# Mutating a helical minibinder against a bacterial response regulator

A phenylalanine on one of the target's helices was the most distinctive residue of this site, surrounded in the starting model by tyrosines and valines from the binder. The target was a bacterial response regulator transcription factor, possibly a single domain of it, and the binder was a three-helix miniprotein of 63 residues. All structures and binding effects described here were computed, and would have to be confirmed by experiment.

Target sequence: NRSLRFGKVIRYSAFGPEKNEFEDELNKSLFKYQTISGKEKEALVYLAKGYTFKEIADELNITSSAVEKRIIPLYKRFEVKSLAHLISFAYENFILP

Starting binder: PPEPPPNETPEERQRRIARSADRVYREYRELGKSVSEALAQYSISDRLAIGAEYRRQRREAAA

Co-folded model of the target and the binder:
């Protein structure tokens, strides 16, 4: 993976006002997909280790319904179809280490 | 944009993401589309990868 995929190394000054403005809009557009709460991430970490929702609930001393509320909305947010897809998505996008 | 092949390697994906990032900027700059409009043609995973590509380039430009 090379830093030169767009042809050459670009100094920060070459990222003048137009590129900075574009990048600000890009970050705003992606914010909703990159924002994951600490509680959501915690549950994802356990899922990646192979824990079931019930086992996570026991580990965190919360209800299984609370675990579901942390995880199920991520399916729609990230347009994933399964738990396995959610986990691979999280690794691909550095949500999980 | 065309769908990626089912056996896309990580290297092939990265090249496609790099091309897609350039296309998003061109649609914004040259066609007057909002960034959200230009991103709409890509999957959410690809949109995030496009964002990561721009952040990587900014970091290297600042070095």
């Amino acid at each position: 993976n090379r830093s030169l995929r767009f042809g050459k190394v670009i100094r920060y000054s070459a990222f003048g006002p137009e590129k900075n403005e574009f990048e600000d809009e890009l970050n705003k557009s992606l914010f909703k997909y990159q924002t994951i709460s600490g509680k959501e991430k915690e549950a994802l970490v356990y899922l990646a280790k192979g824990y079931t929702f019930k086992e996570i609930a026991d580990e965190l001393n919360i209800t299984s319904s609370a675990v579901e509320k942390r995880i199920i909305p991520l399916y729609k947010r990230f347009e994933v179809k399964s738990l396995a897809h959610l986990i691979s998505f999280a690794y691909e996008n550095f949500i999980l280490p | 944009p065309p769908e990626p092949p089912p056996n896309e390697t990580p290297e092939e994906r990265q090249r496609r993401i790099a091309r897609s990032a350039d296309r998003v900027y061109r649609e914004y700059r040259e066609l007057g589309k909002s960034v959200s409009e230009a991103l709409a043609q890509y999957s959410i995973s690809d949109r995030l990868a496009i964002g990561a590509e721009y952040r990587r380039q900014r970091r290297e430009a600042a070095a």

That phenylalanine, F22, formed a hydrophobic patch with the target's L26, covered by binder residues V24, Y25, Y28, V35, L39 and Y54. A second patch, around the target's Y33 and F89, received I44, S45 and L48 from the binder's third helix. Binder arginines R29 and R58 formed salt bridges with the target's E18 and E23, respectively. Each step mutated the current lead, meaning the best design so far, and was judged against it.

## Step 1: L48→I

The mutation L48→I was predicted to improve binding. Leucine had rested against the target's Y33, Q34, F89 and N93, whereas isoleucine touched only Y33 and N93. Isoleucine has the same volume but branches nearer the backbone, and that shape may have suited the surface better, although the contacts alone did not explain the gain. This variant became the current lead.

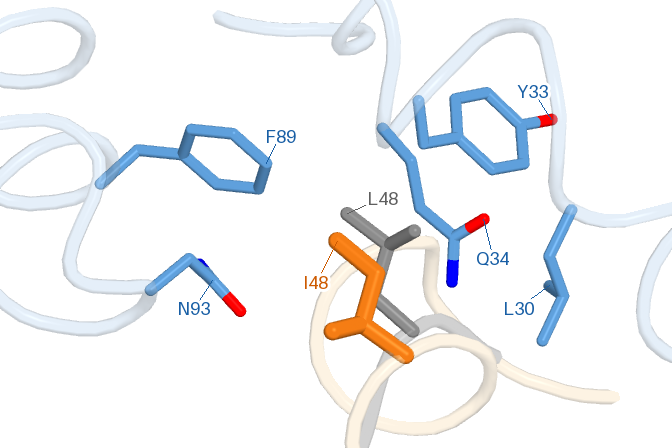
L48→I beside target residues Y33, Q34, F89 and N93, with the old side chain in gray, the new one in orange and the target's residues in blue. The close-ups each come from a single predicted structure, whose polar contacts are dashed; the text follows the consensus of the predictions, so the two can differ.

## Step 2: R13→L/A61→V

Predicted affinity fell with R13→L/A61→V, and the pair was dropped. Position 13, in the binder's first helix, had no steady contact with the target as either arginine or leucine. Near the binder's C terminus, A61 had grazed the target's A14 and F15, and valine lost that touch. So small a change in contacts did not reveal which mutation was responsible.

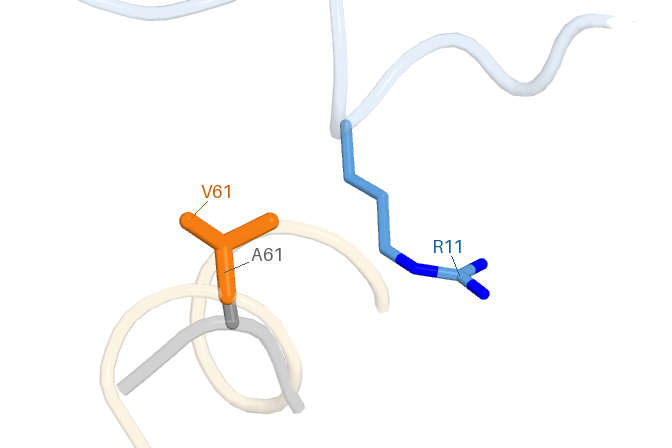
A61→V near target residue R11, with the old binder laid onto the new pose.

## Step 3: S45→E

S45→E was expected to hurt binding severely. The serine had formed a hydrogen bond with the target's N93, and the glutamate variant could not be placed reliably on the target. A longer, negatively charged side chain may have been crowded here or repelled by the target's nearby E92. Serine was kept.

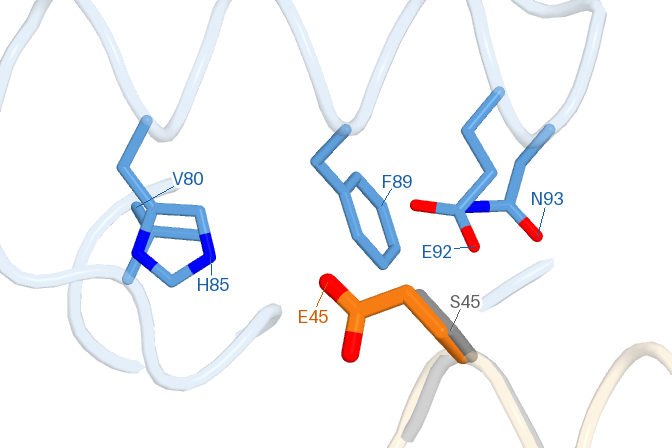
S45→E laid onto the earlier design's pose, among target residues H85, F89, E92 and N93.

## Step 4: I48→Y

The predicted effect of I48→Y was strongly negative. Isoleucine had fitted against the target's Y33 and N93, but with tyrosine no dependable binding mode emerged. Since both leucine and isoleucine had been accommodated, the large, rigid ring probably needed more room than the site offered. The current lead was unchanged.

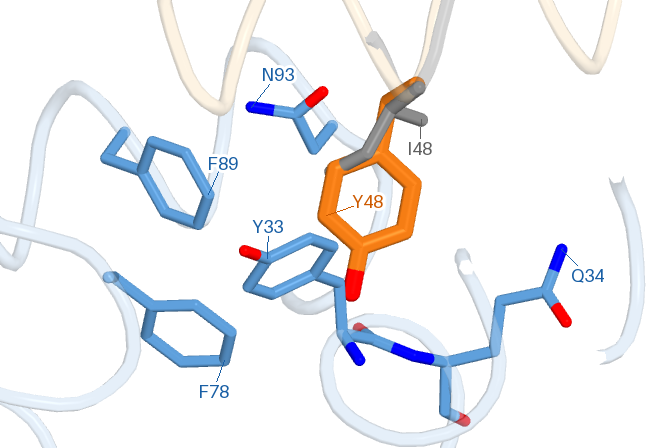
I48→Y superimposed on the earlier pose, with target residues Y33, Q34, F78, F89 and N93.

## Step 5: R29→K/I50→L

Together, R29→K/I50→L were predicted to impair binding, and neither was retained. Lysine still lay against the target's E18 but lacked the salt bridge that arginine had made, so conserving the charge did not conserve the interaction. The hydrogen bond from binder S36 to target S29 also disappeared. Binder position 50 made no lasting target contact before or after, though an indirect effect on the third helix could not be excluded.

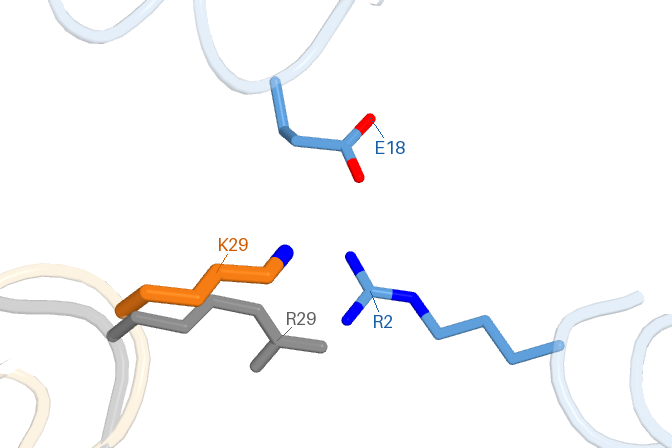
R29→K with target residues R2 and E18.

## Step 6: L39→V/R55→L

With L39→V/R55→L, predicted affinity fell sharply, and the variant was discarded. L39, in the binder's second helix, had packed against the target's L26, while R55 had only brushed the target's E23, N27 and Q34. The new complex was too uncertain to interpret. Valine may have been too short to reach L26, but the loss of the arginine could also have contributed.

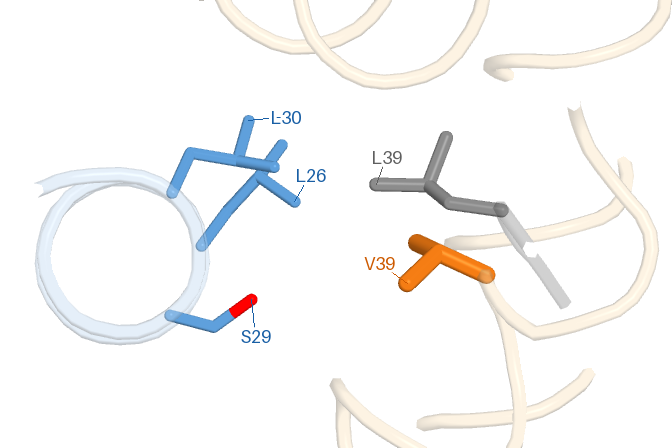
L39→V facing target residues L26, S29 and L30.

## Step 7: L39→V/I48→A

L39→V/I48→A was predicted to impair binding greatly. The original side chains had served different patches, L39 meeting the target's L26 and I48 its Y33 and N93. Shortening both plausibly removed too much nonpolar packing, and no reliable pose remained. Both variants containing V39 had now been rejected, which cast suspicion on that valine without isolating its effect.

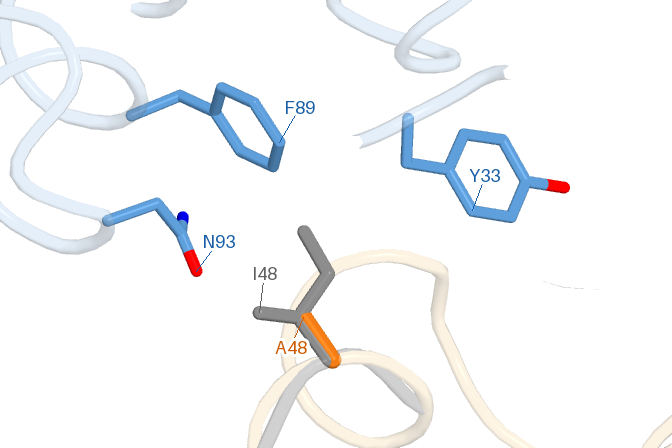
I48→A laid onto the earlier pose, beside target residues Y33, F89 and N93.

## Step 8: V35→T/R47→H

For V35→T/R47→H, the predicted effect was large and negative. Binder V35 had nestled among the target's F22, E25 and L26, and binder R47 had made a hydrogen bond to its Y33. The variant had no well-defined position on the target and was set aside. Threonine may have put a hydroxyl into a largely nonpolar contact, and histidine may have fallen short of Y33; either could have accounted for the loss.

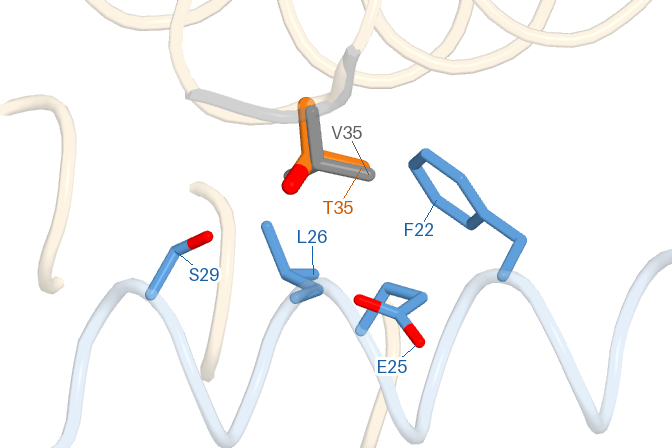
V35→T overlaid on the earlier pose, with target residues F22, E25, L26 and S29.

## Step 9: Q57→R

Q57→R left predicted affinity about where it was. Glutamine, late in the binder's third helix, had leaned on the target's F15, whereas arginine found no steady partner. The neighboring binder residue R58 also stopped packing against the target's E23. These contacts apparently contributed little, and the current lead kept Q57.

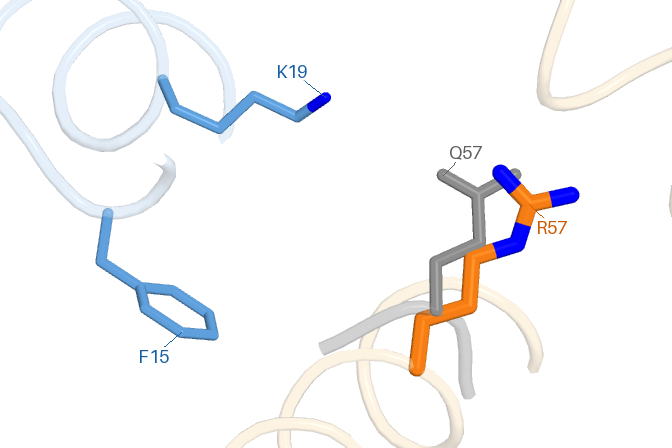
Q57→R near target residues F15 and K19.

## Step 10: Y25→L

Y25→L was expected neither to help nor to hurt, and it was not adopted. Tyrosine, in the binder's first helix, had touched the target's K19 and F22, while leucine kept only F22. The binder shifted, gaining a backbone hydrogen bond between its V35 and the target's E25 and losing the contact between its I48 and the target's N93. An aliphatic side chain seemed sufficient on this side of F22.

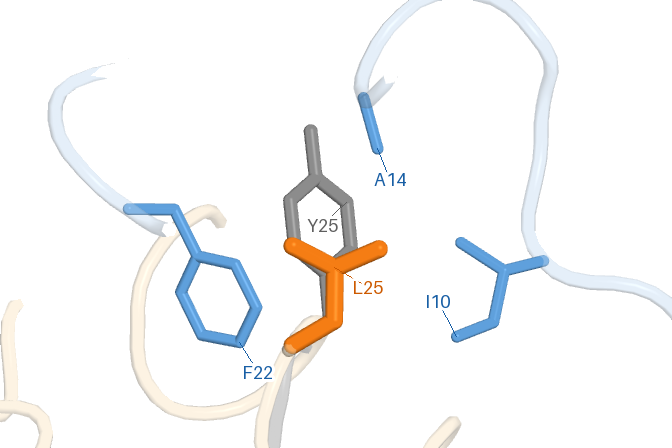
Y25→L with target residues I10, A14 and F22, the old binder laid onto the new pose.

## Step 11: R29→Q

The predicted effect of R29→Q was neutral, so arginine stayed. Glutamine gave up both the packing and the salt bridge with the target's E18. Elsewhere, binder V35 gained a backbone hydrogen bond to target E25, and binder R58 left target F15. The salt bridge therefore appeared dispensable or readily compensated, making its loss alone an unlikely explanation for step 5.

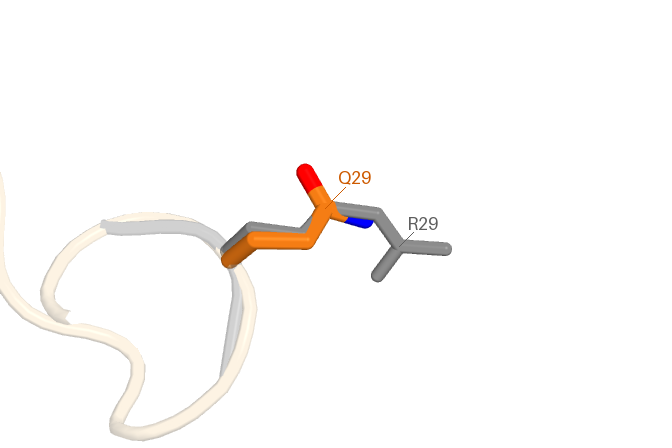
R29→Q with the old binder laid onto the new pose and no target residue close enough to be drawn.

## Step 12: A61→G

Predicted affinity hardly moved with A61→G. Removing the methyl group ended a faint contact with the target's A14 and F15. Once again, binder V35 gained a backbone hydrogen bond to target E25 while binder R58 lost target F15. The end of the third helix seemed to bear little of the load, and the mutation was not carried forward.

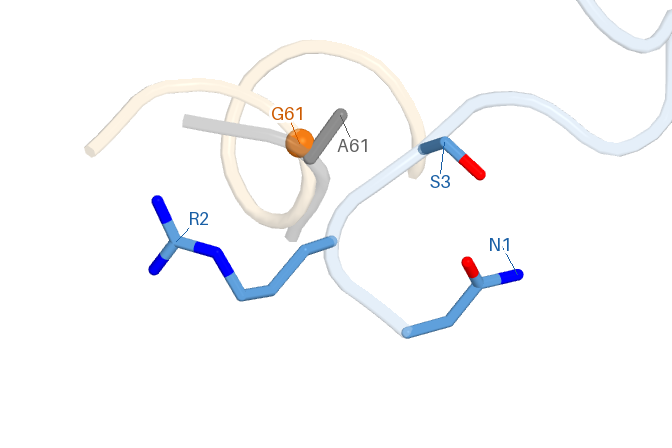
A61→G near target residues N1, R2 and S3, with the old binder superimposed on the new pose.

## Step 13: A61→V

On its own, A61→V was predicted to leave binding essentially unchanged, and alanine was retained. Valine skimmed the target's R11 and Y12 in place of A14 and F15. This suggested that the loss in step 2 had come from R13→L, alone or in combination with the valine, even though that arginine had shown no steady target contact.

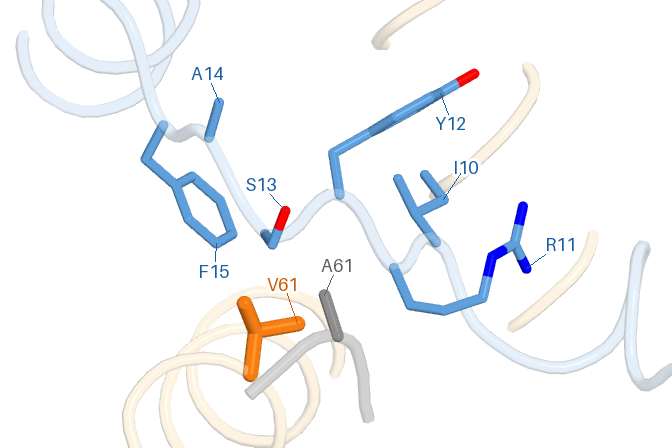
A61→V alongside the target segment from I10 to F15.

## Step 14: R47→K/I48→L

R47→K/I48→L was expected to hurt binding and was rejected. Lysine lay against the target's Y33 without the hydrogen bond that arginine had supplied, and leucine touched the target's Y33 and Q34 instead of Y33 and N93. Because I48→L reversed step 1, it could have explained the decline by itself, leaving the cost of the lysine uncertain.

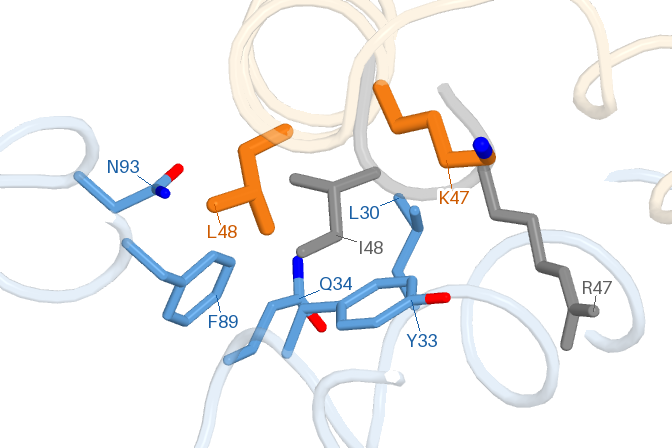
R47→K/I48→L with target residues L30, Y33, Q34, F89 and N93.

## Step 15: E3→H/I44→V

Predicted affinity rose substantially with E3→H/I44→V, and both mutations passed into the current lead. Isoleucine had packed against the target's Y33, E79 and F89; valine kept these partners and also reached F78. Being one carbon smaller, it may have settled more closely into the aromatic cluster. Position 3, in a binder loop, had no steady target contact in either form. Valine was thus the likelier cause, but the mutations were never tested separately.

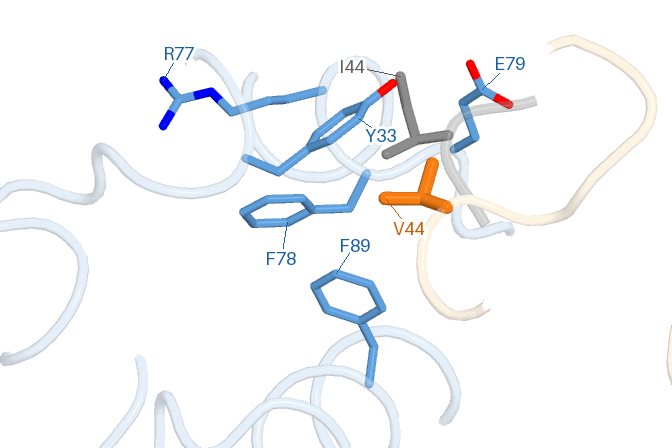
I44→V among target residues Y33, R77, F78, E79 and F89.

## Step 16: Y28→E/I48→V

The pair Y28→E/I48→V had a strongly negative predicted effect. In the current lead, Y28 covered the target's F22 and I48 met its Y33 and F89, but the variant gave no trustworthy complex. Glutamate would have brought a charge against a nonpolar ring, and valine would have thinned the packing at the other patch. Their shares of the loss could not be separated, and neither was kept.

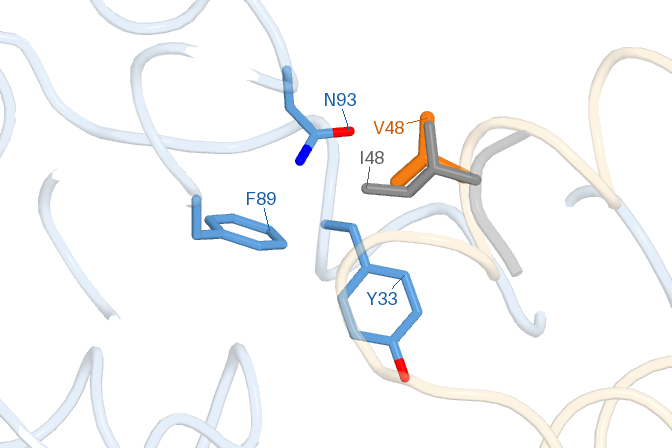
I48→V laid onto the earlier pose, next to target residues Y33, F89 and N93.

## Step 17: R19→A

R19→A made no appreciable difference to predicted binding. Neither side chain at this position in the binder's first helix engaged the target, consistent with a residue outside the interface. The current lead kept its arginine.

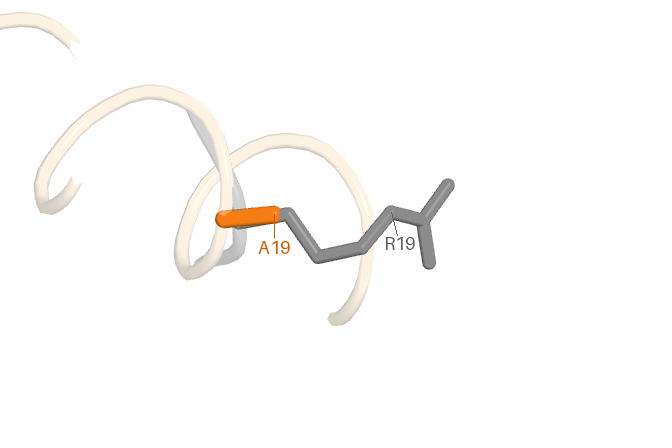
R19→A, with no target residue near enough to be drawn.

## Step 18: A21→D/D22→L

A21→D/D22→L was predicted to impair binding severely and was discarded. Neither original binder residue had held a steady contact with the target, yet the variant could not be docked with confidence, so lost contacts offered no explanation. Exchanging charged and nonpolar character at adjacent positions might have disturbed the packing of the binder's first helix.

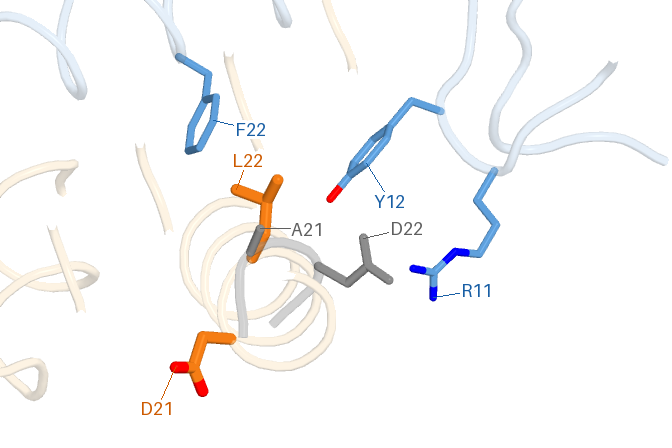
A21→D/D22→L overlaid on the earlier pose, with target residues R11, Y12 and F22.

## Step 19: Y25→M

With Y25→M, predicted affinity stayed about level, and tyrosine remained. Like leucine before it, methionine held the target's F22, released K19 and shifted the pose. Binder Y54 gained a hydrogen bond to the backbone of the target's A14. Both replacements suggested that nonpolar contact with F22 mattered more here than an aromatic ring.

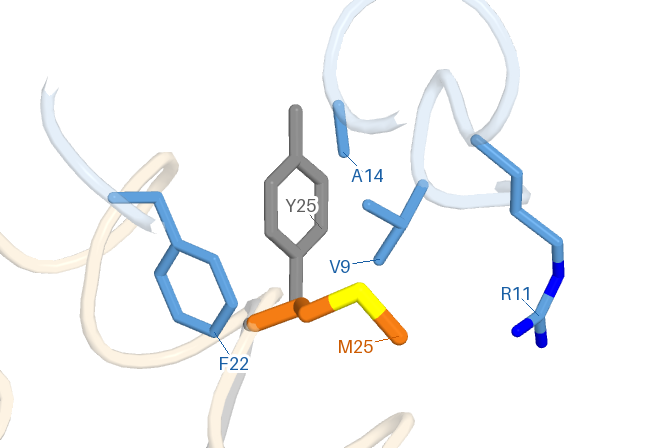
Y25→M with target residues V9, R11, A14 and F22, the old binder laid onto the new pose.

## The resulting design: E3→H/I44→V/L48→I

The best design overall came from step 15. Its predicted affinity was far higher than that of the starting binder, and its interface was modelled with confidence.

Final binder: PPHPPPNETPEERQRRIARSADRVYREYRELGKSVSEALAQYSVSDRIAIGAEYRRQRREAAA

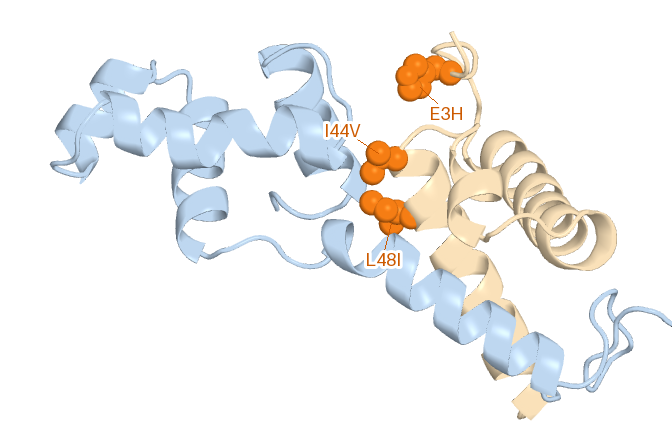
The whole final complex, with the target in pale blue, the binder in pale orange and the side chains that differ from the start as orange spheres.

## What the target wanted from a binder

At the patch around the target's Y33, F78 and F89, the predictions favored compact, β-branched hydrophobic side chains: valine at binder position 44 and isoleucine at 48. Leucine at 48 was less favorable and tyrosine far less so, while alanine and valine appeared only in strongly disfavored pairs. Polar binder residues completed this patch in the final model, with S45 hydrogen-bonded to the target's E92 and N93, and R47 engaging its Y33 and E79.

Over the target's F22 and L26, the favored designs kept a largely nonpolar cover of V24, Y28, V35, L39 and Y54, although none of these was mutated alone. Binder position 25 accepted tyrosine, leucine or methionine, and positions 19, 29, 57 and 61 tolerated the single mutations tried. Binder R13, which formed a salt bridge with the target's E92 in the final model, appeared worth preserving.

The predictions argued most directly against glutamate at binder position 45 and a bulky ring at 48. On the weaker evidence of paired mutations, they also discouraged shortening L39, adding polarity at 28 or 35, and swapping the nonpolar and charged character of 21 and 22.